Designing a minibinder against a DUF6978 family protein

The target was a DUF6978 family protein from Desemzia.

Target sequence: MELLLTDVEAHDLIKLLKNIVKKHRKIITYPTNGIILVKSFSDDQRKFELMYFLTETKKTFQFLDKTTNLTLLRINLNNGFHKNANGERIRGNRINIFSEEEFILKNDGHTHTKSYPLPYRSITNTTDVFVILQNILEYANIQNKEMIQLTVQDGFDI

Starting binder sequence: MKSELEKELLEEVKKMSPSQKKLLLAVMEDVREENGGSSSSVIFTEKMLEELLYHAKTFSKNQ

In silico complex, binder last:
Amino acid sequence: MELLLTDVEAHDLIKLLKNIVKKHRKIITYPTNGIILVKSFSDDQRKFELMYFLTETKKTFQFLDKTTNLTLLRINLNNGFHKNANGERIRGNRINIFSEEEFILKNDGHTHTKSYPLPYRSITNTTDVFVILQNILEYANIQNKEMIQLTVQDGFDI
Amino acid sequence: MKSELEKELLEEVKKMSPSQKKLLLAVMEDVREENGGSSSSVIFTEKMLEELLYHAKTFSKNQ
């Protein structure tokens, strides 16, 4: 398989000004998951998906370019680890970032991200779904954050 | 019961988008990492298969 993005292209895609395409409303009762369609303001109106899988103890978020189906970033909030091609083990809360080098070194035809521990740049080391989601939206330059309306099931009559 | 779950999961995977498949693979990797690392010989339990099948079916309904 040929990797269809360079590191520079993946970085530029993350930086594009973007909007959420339609309102995403969900009451969180664990386990839960969702897929949020995102598009760029650019002339090509490039499309992306922000995906999540959440349990009480594990959270996974993934931001994917729909043109190439390649992962731009993935966040794992759990007690596991990932072994990078260089032999490093990244244990605990981590972010996986698009990497040409990992694709070449792993040489398995599909792995194309390298793991780093949280905190990573503006993304904090947290398990709070709302905080981490806000960090991701800002990191990926997504503007209309109010389109996402997630609420935690807490058993109150409201 | 395990072979029925595996067959049902395969049928759901056939319906998945590339994005949904990538998320499911990420979940599978997380499960393996929590059970002692990334060994390719890790056997999925019935509980693990039920969790995967739940997400696969939910992806179909939450379009």

All structures and binding effects here were predicted by a model, and experiments might show something different.

The first round put leucine in place of the binder's Lys22 and tyrosine in place of both Glu33 and Glu34. It ranked lower than the starting design, which remained the reference. In helix 2, Lys22 had rested against the target's Leu64 and Asn69, while the glutamates formed salt bridges with its Arg94 and Lys58, respectively. The variant could not be placed reliably, perhaps because neutral tyrosines cannot replace those charge pairs.

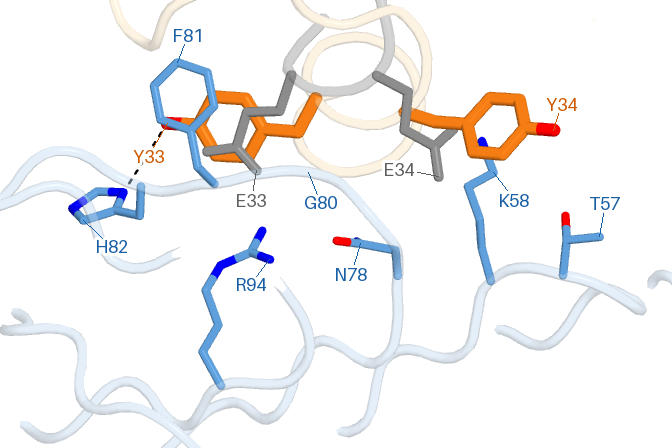
Tyrosine in place of Glu33 and Glu34 near the target's Lys58, Phe81 and Arg94, with old side chains gray, new ones orange and target residues blue. Dashes in these pictures mark polar contacts in a single prediction; only those that persist from model to model count as bonds in the text.

Next came lysine in place of Pro18, tryptophan in place of Ala26 and leucine in place of Tyr54. Computed binding went down, and the mutations were dropped. Pro18 had no lasting contact, Ala26 grazed the target's Gln62 and Arg74, and Tyr54, in helix 3, lay against its Pro31. Tryptophan may have been too bulky, but the modelled complex was too uncertain to tell.

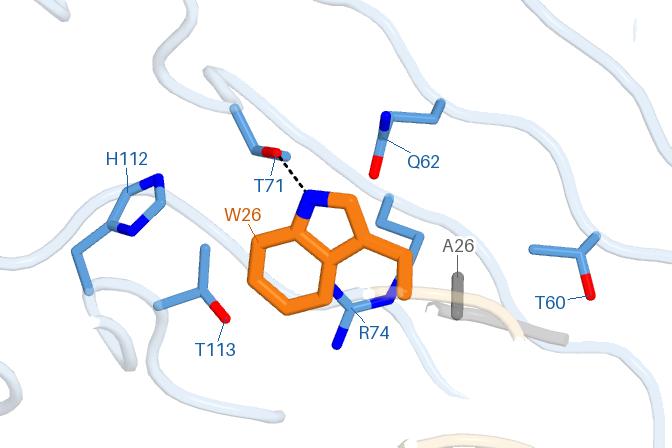
Tryptophan in place of Ala26, near the target's Thr60, Gln62 and Arg74.

Serine in place of Glu29 and leucine in place of Glu34 gave a predicted loss in round three and were discarded. No dependable binding arrangement emerged. Glu29 had only brushed the target's Arg74 and His82, so losing Glu34's salt bridge to the target's Lys58 seemed the likelier cause.

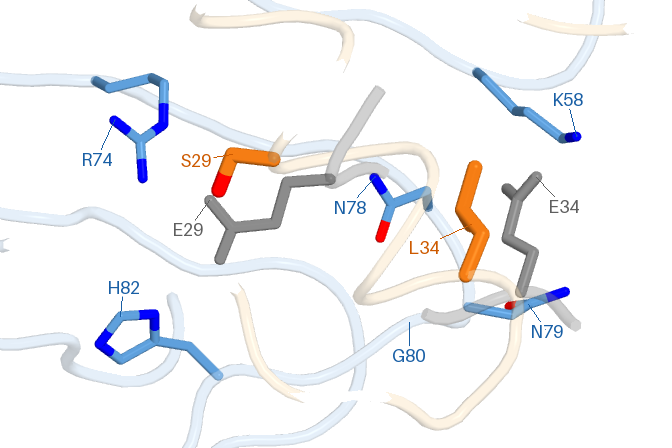
Leucine in place of Glu34 and serine in place of Glu29, near the target's Lys58, Arg74 and His82.

With glutamate in place of Lys22 and leucine in place of Ala26, round four ranked about level with the reference, which stayed. Glu22 still touched the target's Leu64, trading Asn69 for Met51, and Leu26 lay against its Thr60, Gln62 and Arg74. Tolerance of a charge reversal suggested that position 22 did not need to be positive.

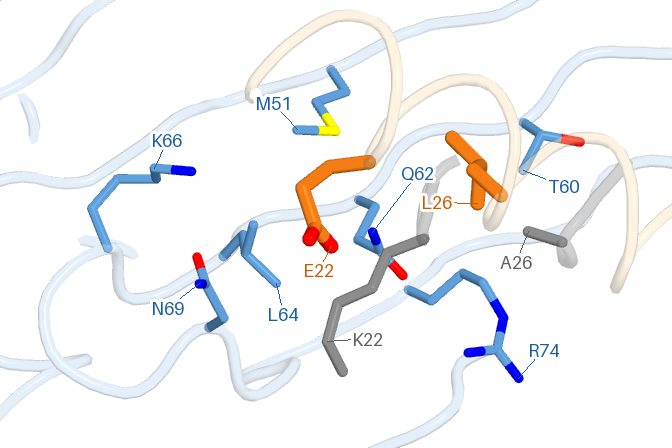
Glutamate in place of Lys22 and leucine in place of Ala26, near the target's Met51, Gln62, Leu64 and Arg74.

Round five tried valine in place of Pro18, tyrosine in place of Lys22 and arginine in place of Glu33. It was predicted to diminish binding sharply and was rejected. Its position on the target was uncertain, but Arg33 would have brought positive charge toward the target's Arg94, plausibly turning attraction into repulsion.

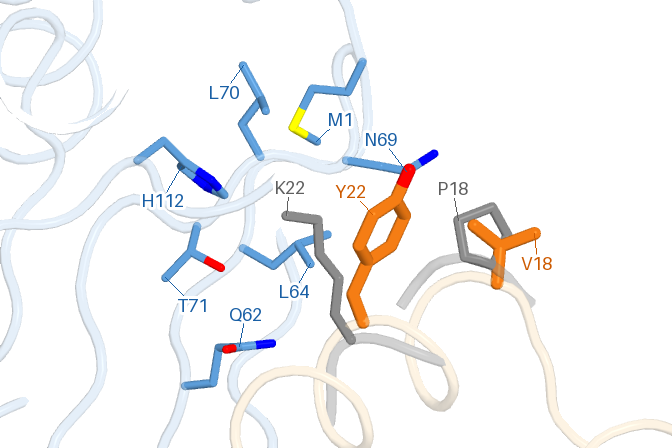
Tyrosine in place of Lys22 and valine in place of Pro18, near the target's Leu64, Asn69 and Leu70.

In round six, aspartate in place of Ser38 came out ahead in the prediction and became the reference. Neither side chain at this loop position touched the target consistently, so direct contact did not explain the gain. Elsewhere, the binder's Glu29 formed a salt bridge with the target's Arg74 and Leu23 reached its Ile35, while Lys22 left its Leu64.

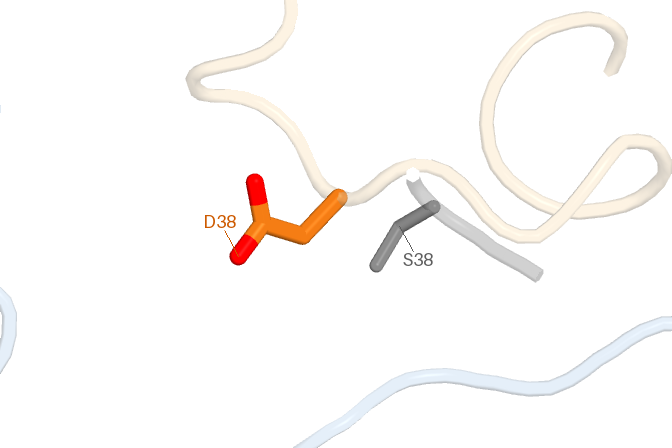
Aspartate in place of Ser38, with no target residue near enough to draw.

Tryptophan in place of both Glu29 and Thr58 followed, and computed binding fell steeply, so neither was kept. Glu29 had paired with the target's Arg74, and Thr58, in helix 3, had sat against its Pro31 and Thr32. The large rings may have crowded these sites, although no trustworthy complex was obtained.

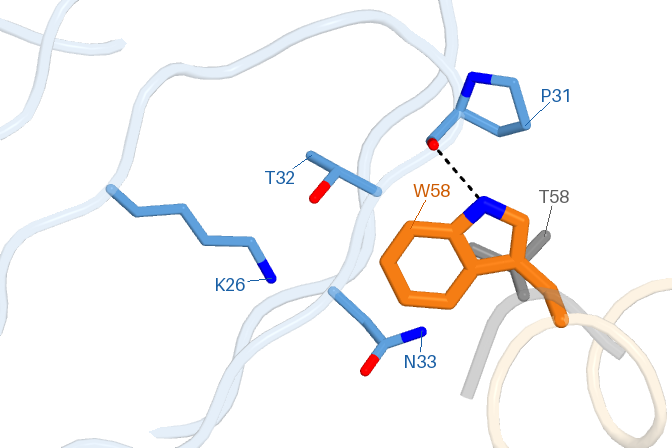
Tryptophan in place of Thr58, near the target's Pro31, Thr32 and Asn33.

Round eight combined glutamate in place of Leu23, serine in place of Glu29 and phenylalanine in place of Glu51. It ranked far lower and was set aside, with its placement unresolved. Leu23 had nestled among the target's Asn33, Ile35, Met51 and Phe53, a largely nonpolar patch where burying a charge would probably be costly. The other mutations removed acids that had paired with the target's Arg74 and Lys58.

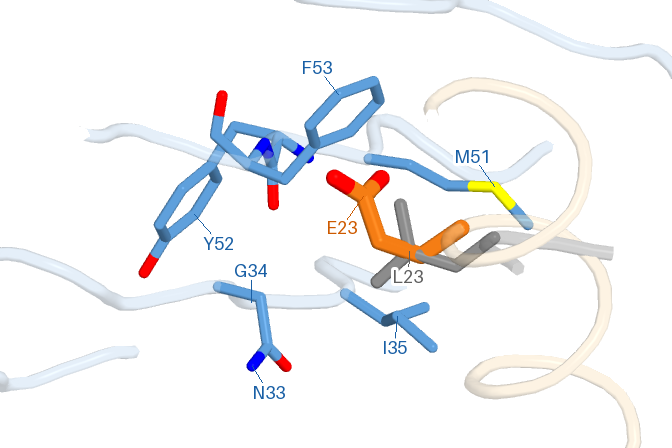
Glutamate in place of Leu23, overlaid on the earlier design's pose, near the target's Ile35, Met51 and Phe53.

Glutamine in place of Ser39, tyrosine in place of Glu51 and arginine in place of Tyr54 left predicted binding about unchanged in round nine, and the reference stood. The binder's loop lost Ser39's hydrogen bonds to the target's Asp108, His110 and Thr111, and Tyr51 only skimmed the target's Lys58. Arg54 kept contact with the target's Pro31. The lost bonds were apparently dispensable, or offset by a new one from the binder's Thr58 to the target's Asn33.

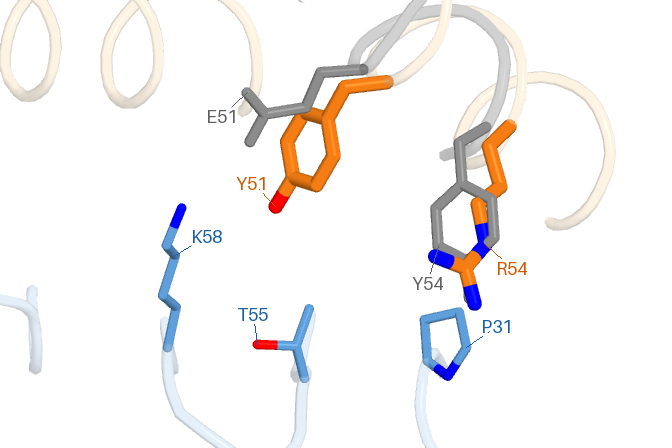
Arginine in place of Tyr54 and tyrosine in place of Glu51, near the target's Pro31, Thr55 and Lys58.

Round ten brought proline in place of Ile43, tyrosine in place of His55 and serine in place of Thr58. The predicted gain was large, and all three entered the reference. His55 had scarcely reached the target's Thr55, whereas Tyr55 lay against its Pro31, Phe53 and Thr55 and hydrogen-bonded to its Lys58. A longer aromatic side chain with a polar tip seemed suited to this mixed surface, though its share of the gain was not isolated. Ser58 still touched the target's Pro31, and Pro43, in the loop, made no stable contact.

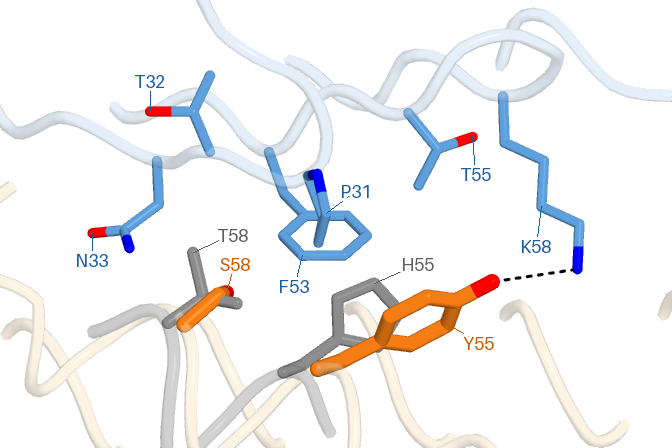
Tyrosine in place of His55 and serine in place of Thr58, near the target's Pro31, Phe53, Thr55 and Lys58.

Glycine in place of Leu23, aspartate in place of Glu33 and tryptophan in place of Phe59 came out far behind in the prediction for round eleven and were abandoned. Gly23 gave up nearly all of leucine's packing around the target's Met51 and Phe53, and glycine also tends to weaken helices. Asp33 kept the salt bridge to the target's Arg94 but lost its His82. Trp59 moved from the target's Phe53 toward Ile35 and Met51, apparently without making up the loss.

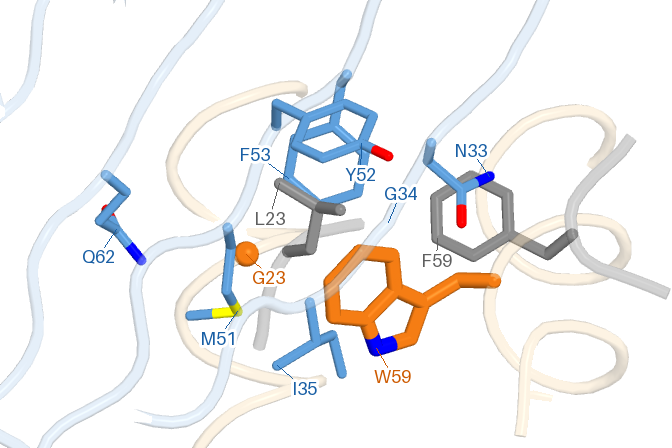
Tryptophan in place of Phe59 and glycine in place of Leu23, near the target's Ile35, Met51 and Phe53.

The twelfth round used tyrosine in place of Glu34, lysine in place of Ser58 and phenylalanine in place of Gln63. It ranked much lower and was not retained. Glu34 had fitted against the target's Lys58, Asn78 and Gly80, but Tyr34 touched only its Asn79. The binder's Lys58 stayed against the target's Pro31, and Phe63 gained contact with its Asn33, Gly34 and Ile35. The missing salt bridge was again a likely culprit.

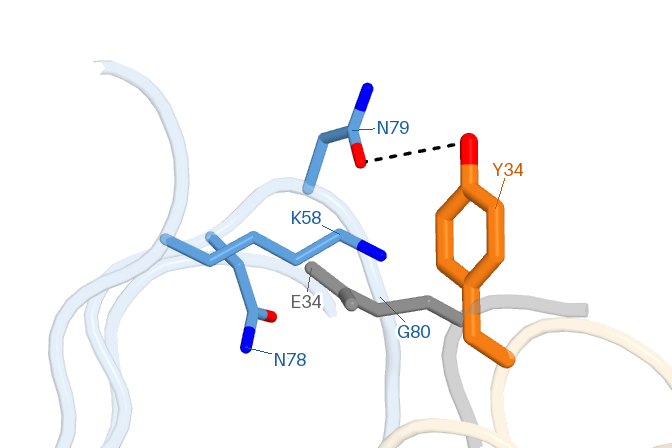
Tyrosine in place of Glu34, near the target's Lys58, Asn78, Asn79 and Gly80.

In round thirteen, valine in place of Leu23, asparagine in place of Glu29 and serine in place of Glu33 produced a large predicted loss, leaving the reference intact. The shorter Val23 still reached the target's Met51 and Phe53 but no longer its Asn33 or Tyr52. Neutral Asn29 and Ser33 gave up the salt bridges to the target's Arg74 and Arg94, so both packing and charge pairing may have suffered.

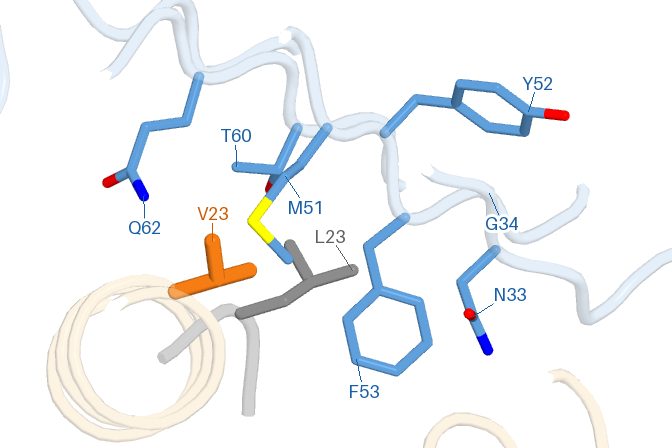
Valine in place of Leu23, near the target's Met51, Tyr52 and Phe53.

Serine in place of Glu33, alone in round fourteen, was predicted to diminish binding and was not adopted. Ser33 hydrogen-bonded to the backbone of the target's Phe81 but lost its His82 and Arg94, suggesting that a small polar group could not stand in for the acid. The drop was milder than in round thirteen, implying that Val23, Asn29 or both had added to that loss.

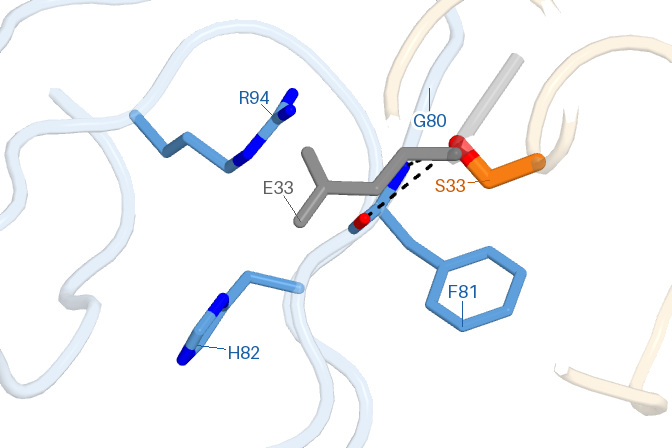
Serine in place of Glu33, near the target's Phe81, His82 and Arg94.

Round fifteen put aspartate in place of Glu29 and tyrosine in place of Ser40. Computed binding went up, and the pair joined the reference. Asp29 preserved the salt bridge to the target's Arg74 and added a hydrogen bond to its His110. In the loop, where Ser40 had made no regular contact, Tyr40 lay against the target's Asp108 and His110. Either mutation could have helped by extending the interface.

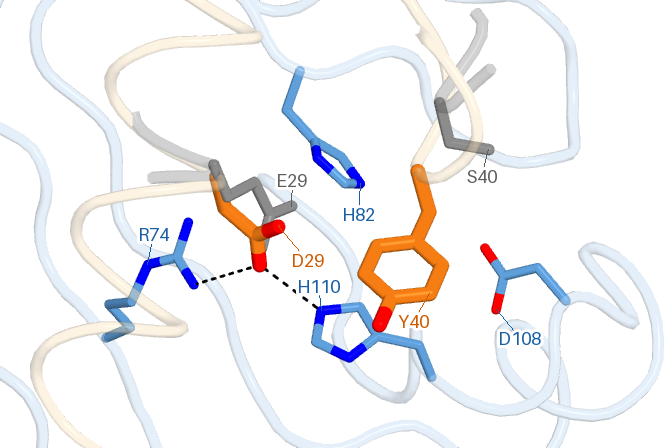
Aspartate in place of Glu29 and tyrosine in place of Ser40, near the target's Arg74, Asp108 and His110.

Glutamate in place of Leu10 and leucine in place of both Gln20 and Lys22 made no clear difference to computed binding in round sixteen and were not carried forward. Position 10, in helix 1, stayed off the interface. Leu20 settled against the target's Ile35, while Leu22 kept contact with its Asn69 but lost Met51, Leu64 and the hydrogen bond to Asn69's backbone. These changes may have cancelled out.

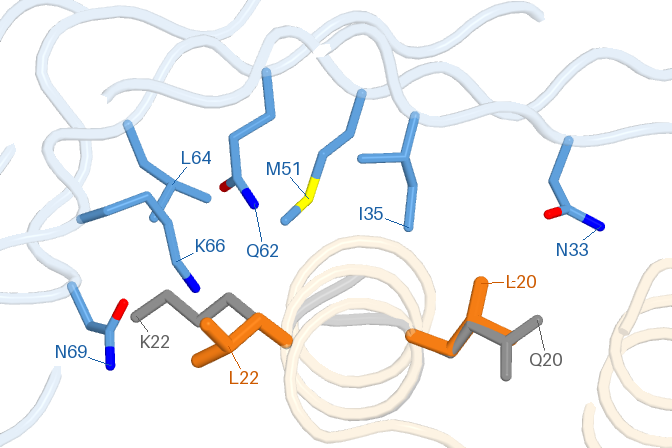
Leucine in place of Lys22 and Gln20, near the target's Ile35, Leu64 and Asn69.

With only asparagine in place of Glu34, round seventeen ranked far lower, so glutamate stayed. Shorter and uncharged, Asn34 made just glancing contact with the target's Lys58, Asn78 and Gly80, and the salt bridge vanished. This single mutation supported the idea that position 34 needed glutamate's charge, its reach or both.

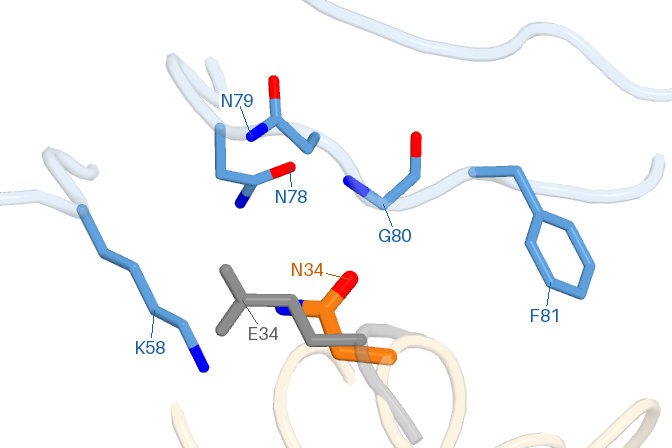
Asparagine in place of Glu34, near the target's Lys58, Asn78 and Gly80.

Aspartate in place of Glu33 came out behind in the prediction in round eighteen and was dropped. Asp33 held on to the target's Phe81 and His82 but lost the backbone hydrogen bond with Phe81 and the salt bridge to Arg94, which paired with the binder's Asp30 instead. Since Asp33 had reached the target's Arg94 in round eleven, the shorter acid seemed able to make some of glutamate's contacts, but not all together.

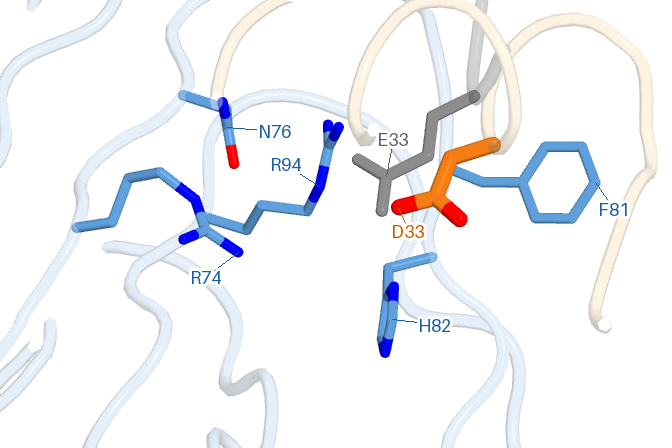
Aspartate in place of Glu33, near the target's Phe81, His82 and Arg94.

Round nineteen introduced leucine in place of Lys22, serine in place of Asp30 and isoleucine in place of Gly37. The combination was predicted to boost binding and became the reference. Leu22 rested against the target's Leu64 and Asn69, Ser30 hydrogen-bonded to its Asn78 instead of Thr60 and Asn76, and Ile37 made no persistent contact from the loop. The binder's Leu23 regained the target's Phe53, while Asp29 lost its bonds to the target's Arg74 and His110. These contacts did not reveal which mutation helped.

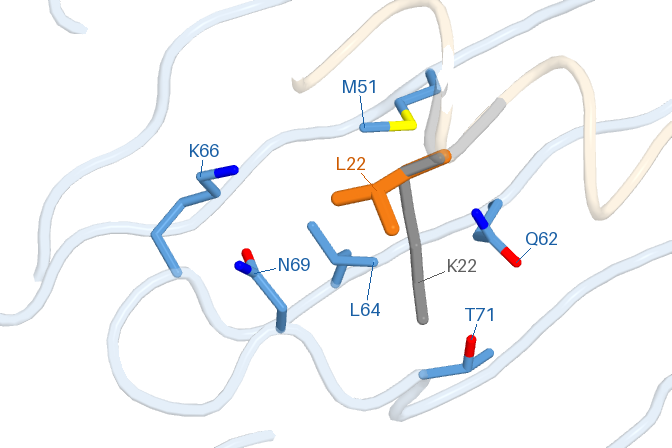
Leucine in place of Lys22, near the target's Met51, Leu64 and Asn69.

That design was the best overall, ranking far above the start with a confidently predicted interface. It carried the mutations from rounds six, ten, fifteen and nineteen.

Final binder sequence: MKSELEKELLEEVKKMSPSQKLLLLAVMDSVREENGIDSYSVPFTEKMLEELLYYAKSFSKNQ

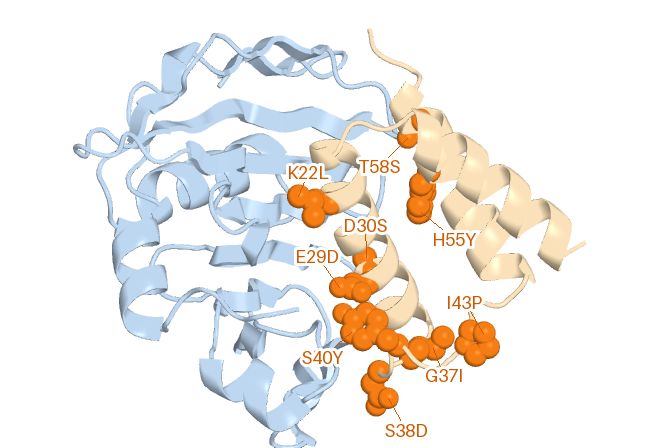
The whole final complex, with the target pale blue, the binder pale orange and side chains that differ from the start as orange spheres.

The predictions favored a binder with a nonpolar patch flanked by acids. In helix 2, Leu23 and Val27 covered the target's surface around Met51 and Phe53, joined from helix 3 by the aromatic Tyr55 and Phe59. Glutamate was preferred at binder position 33, facing the target's Phe81, His82 and Arg94, and at 34, facing its Lys58. These preferences had the firmest support, from single mutations. The loop contributed Tyr40 against the target's Asp108 and His110, and Asp38, which in the final model paired with its Lys83 and Arg89. Binder positions 22 and 54 tolerated varied side chains, and serine was accommodated at 30 and 58.

The predictions argued against shortening or neutralizing either the binder's Glu33 or its Glu34. On evidence from combined mutations only, they also disfavored a smaller or charged residue at 23, an uncharged one at 29, and tryptophan at 26 or 58.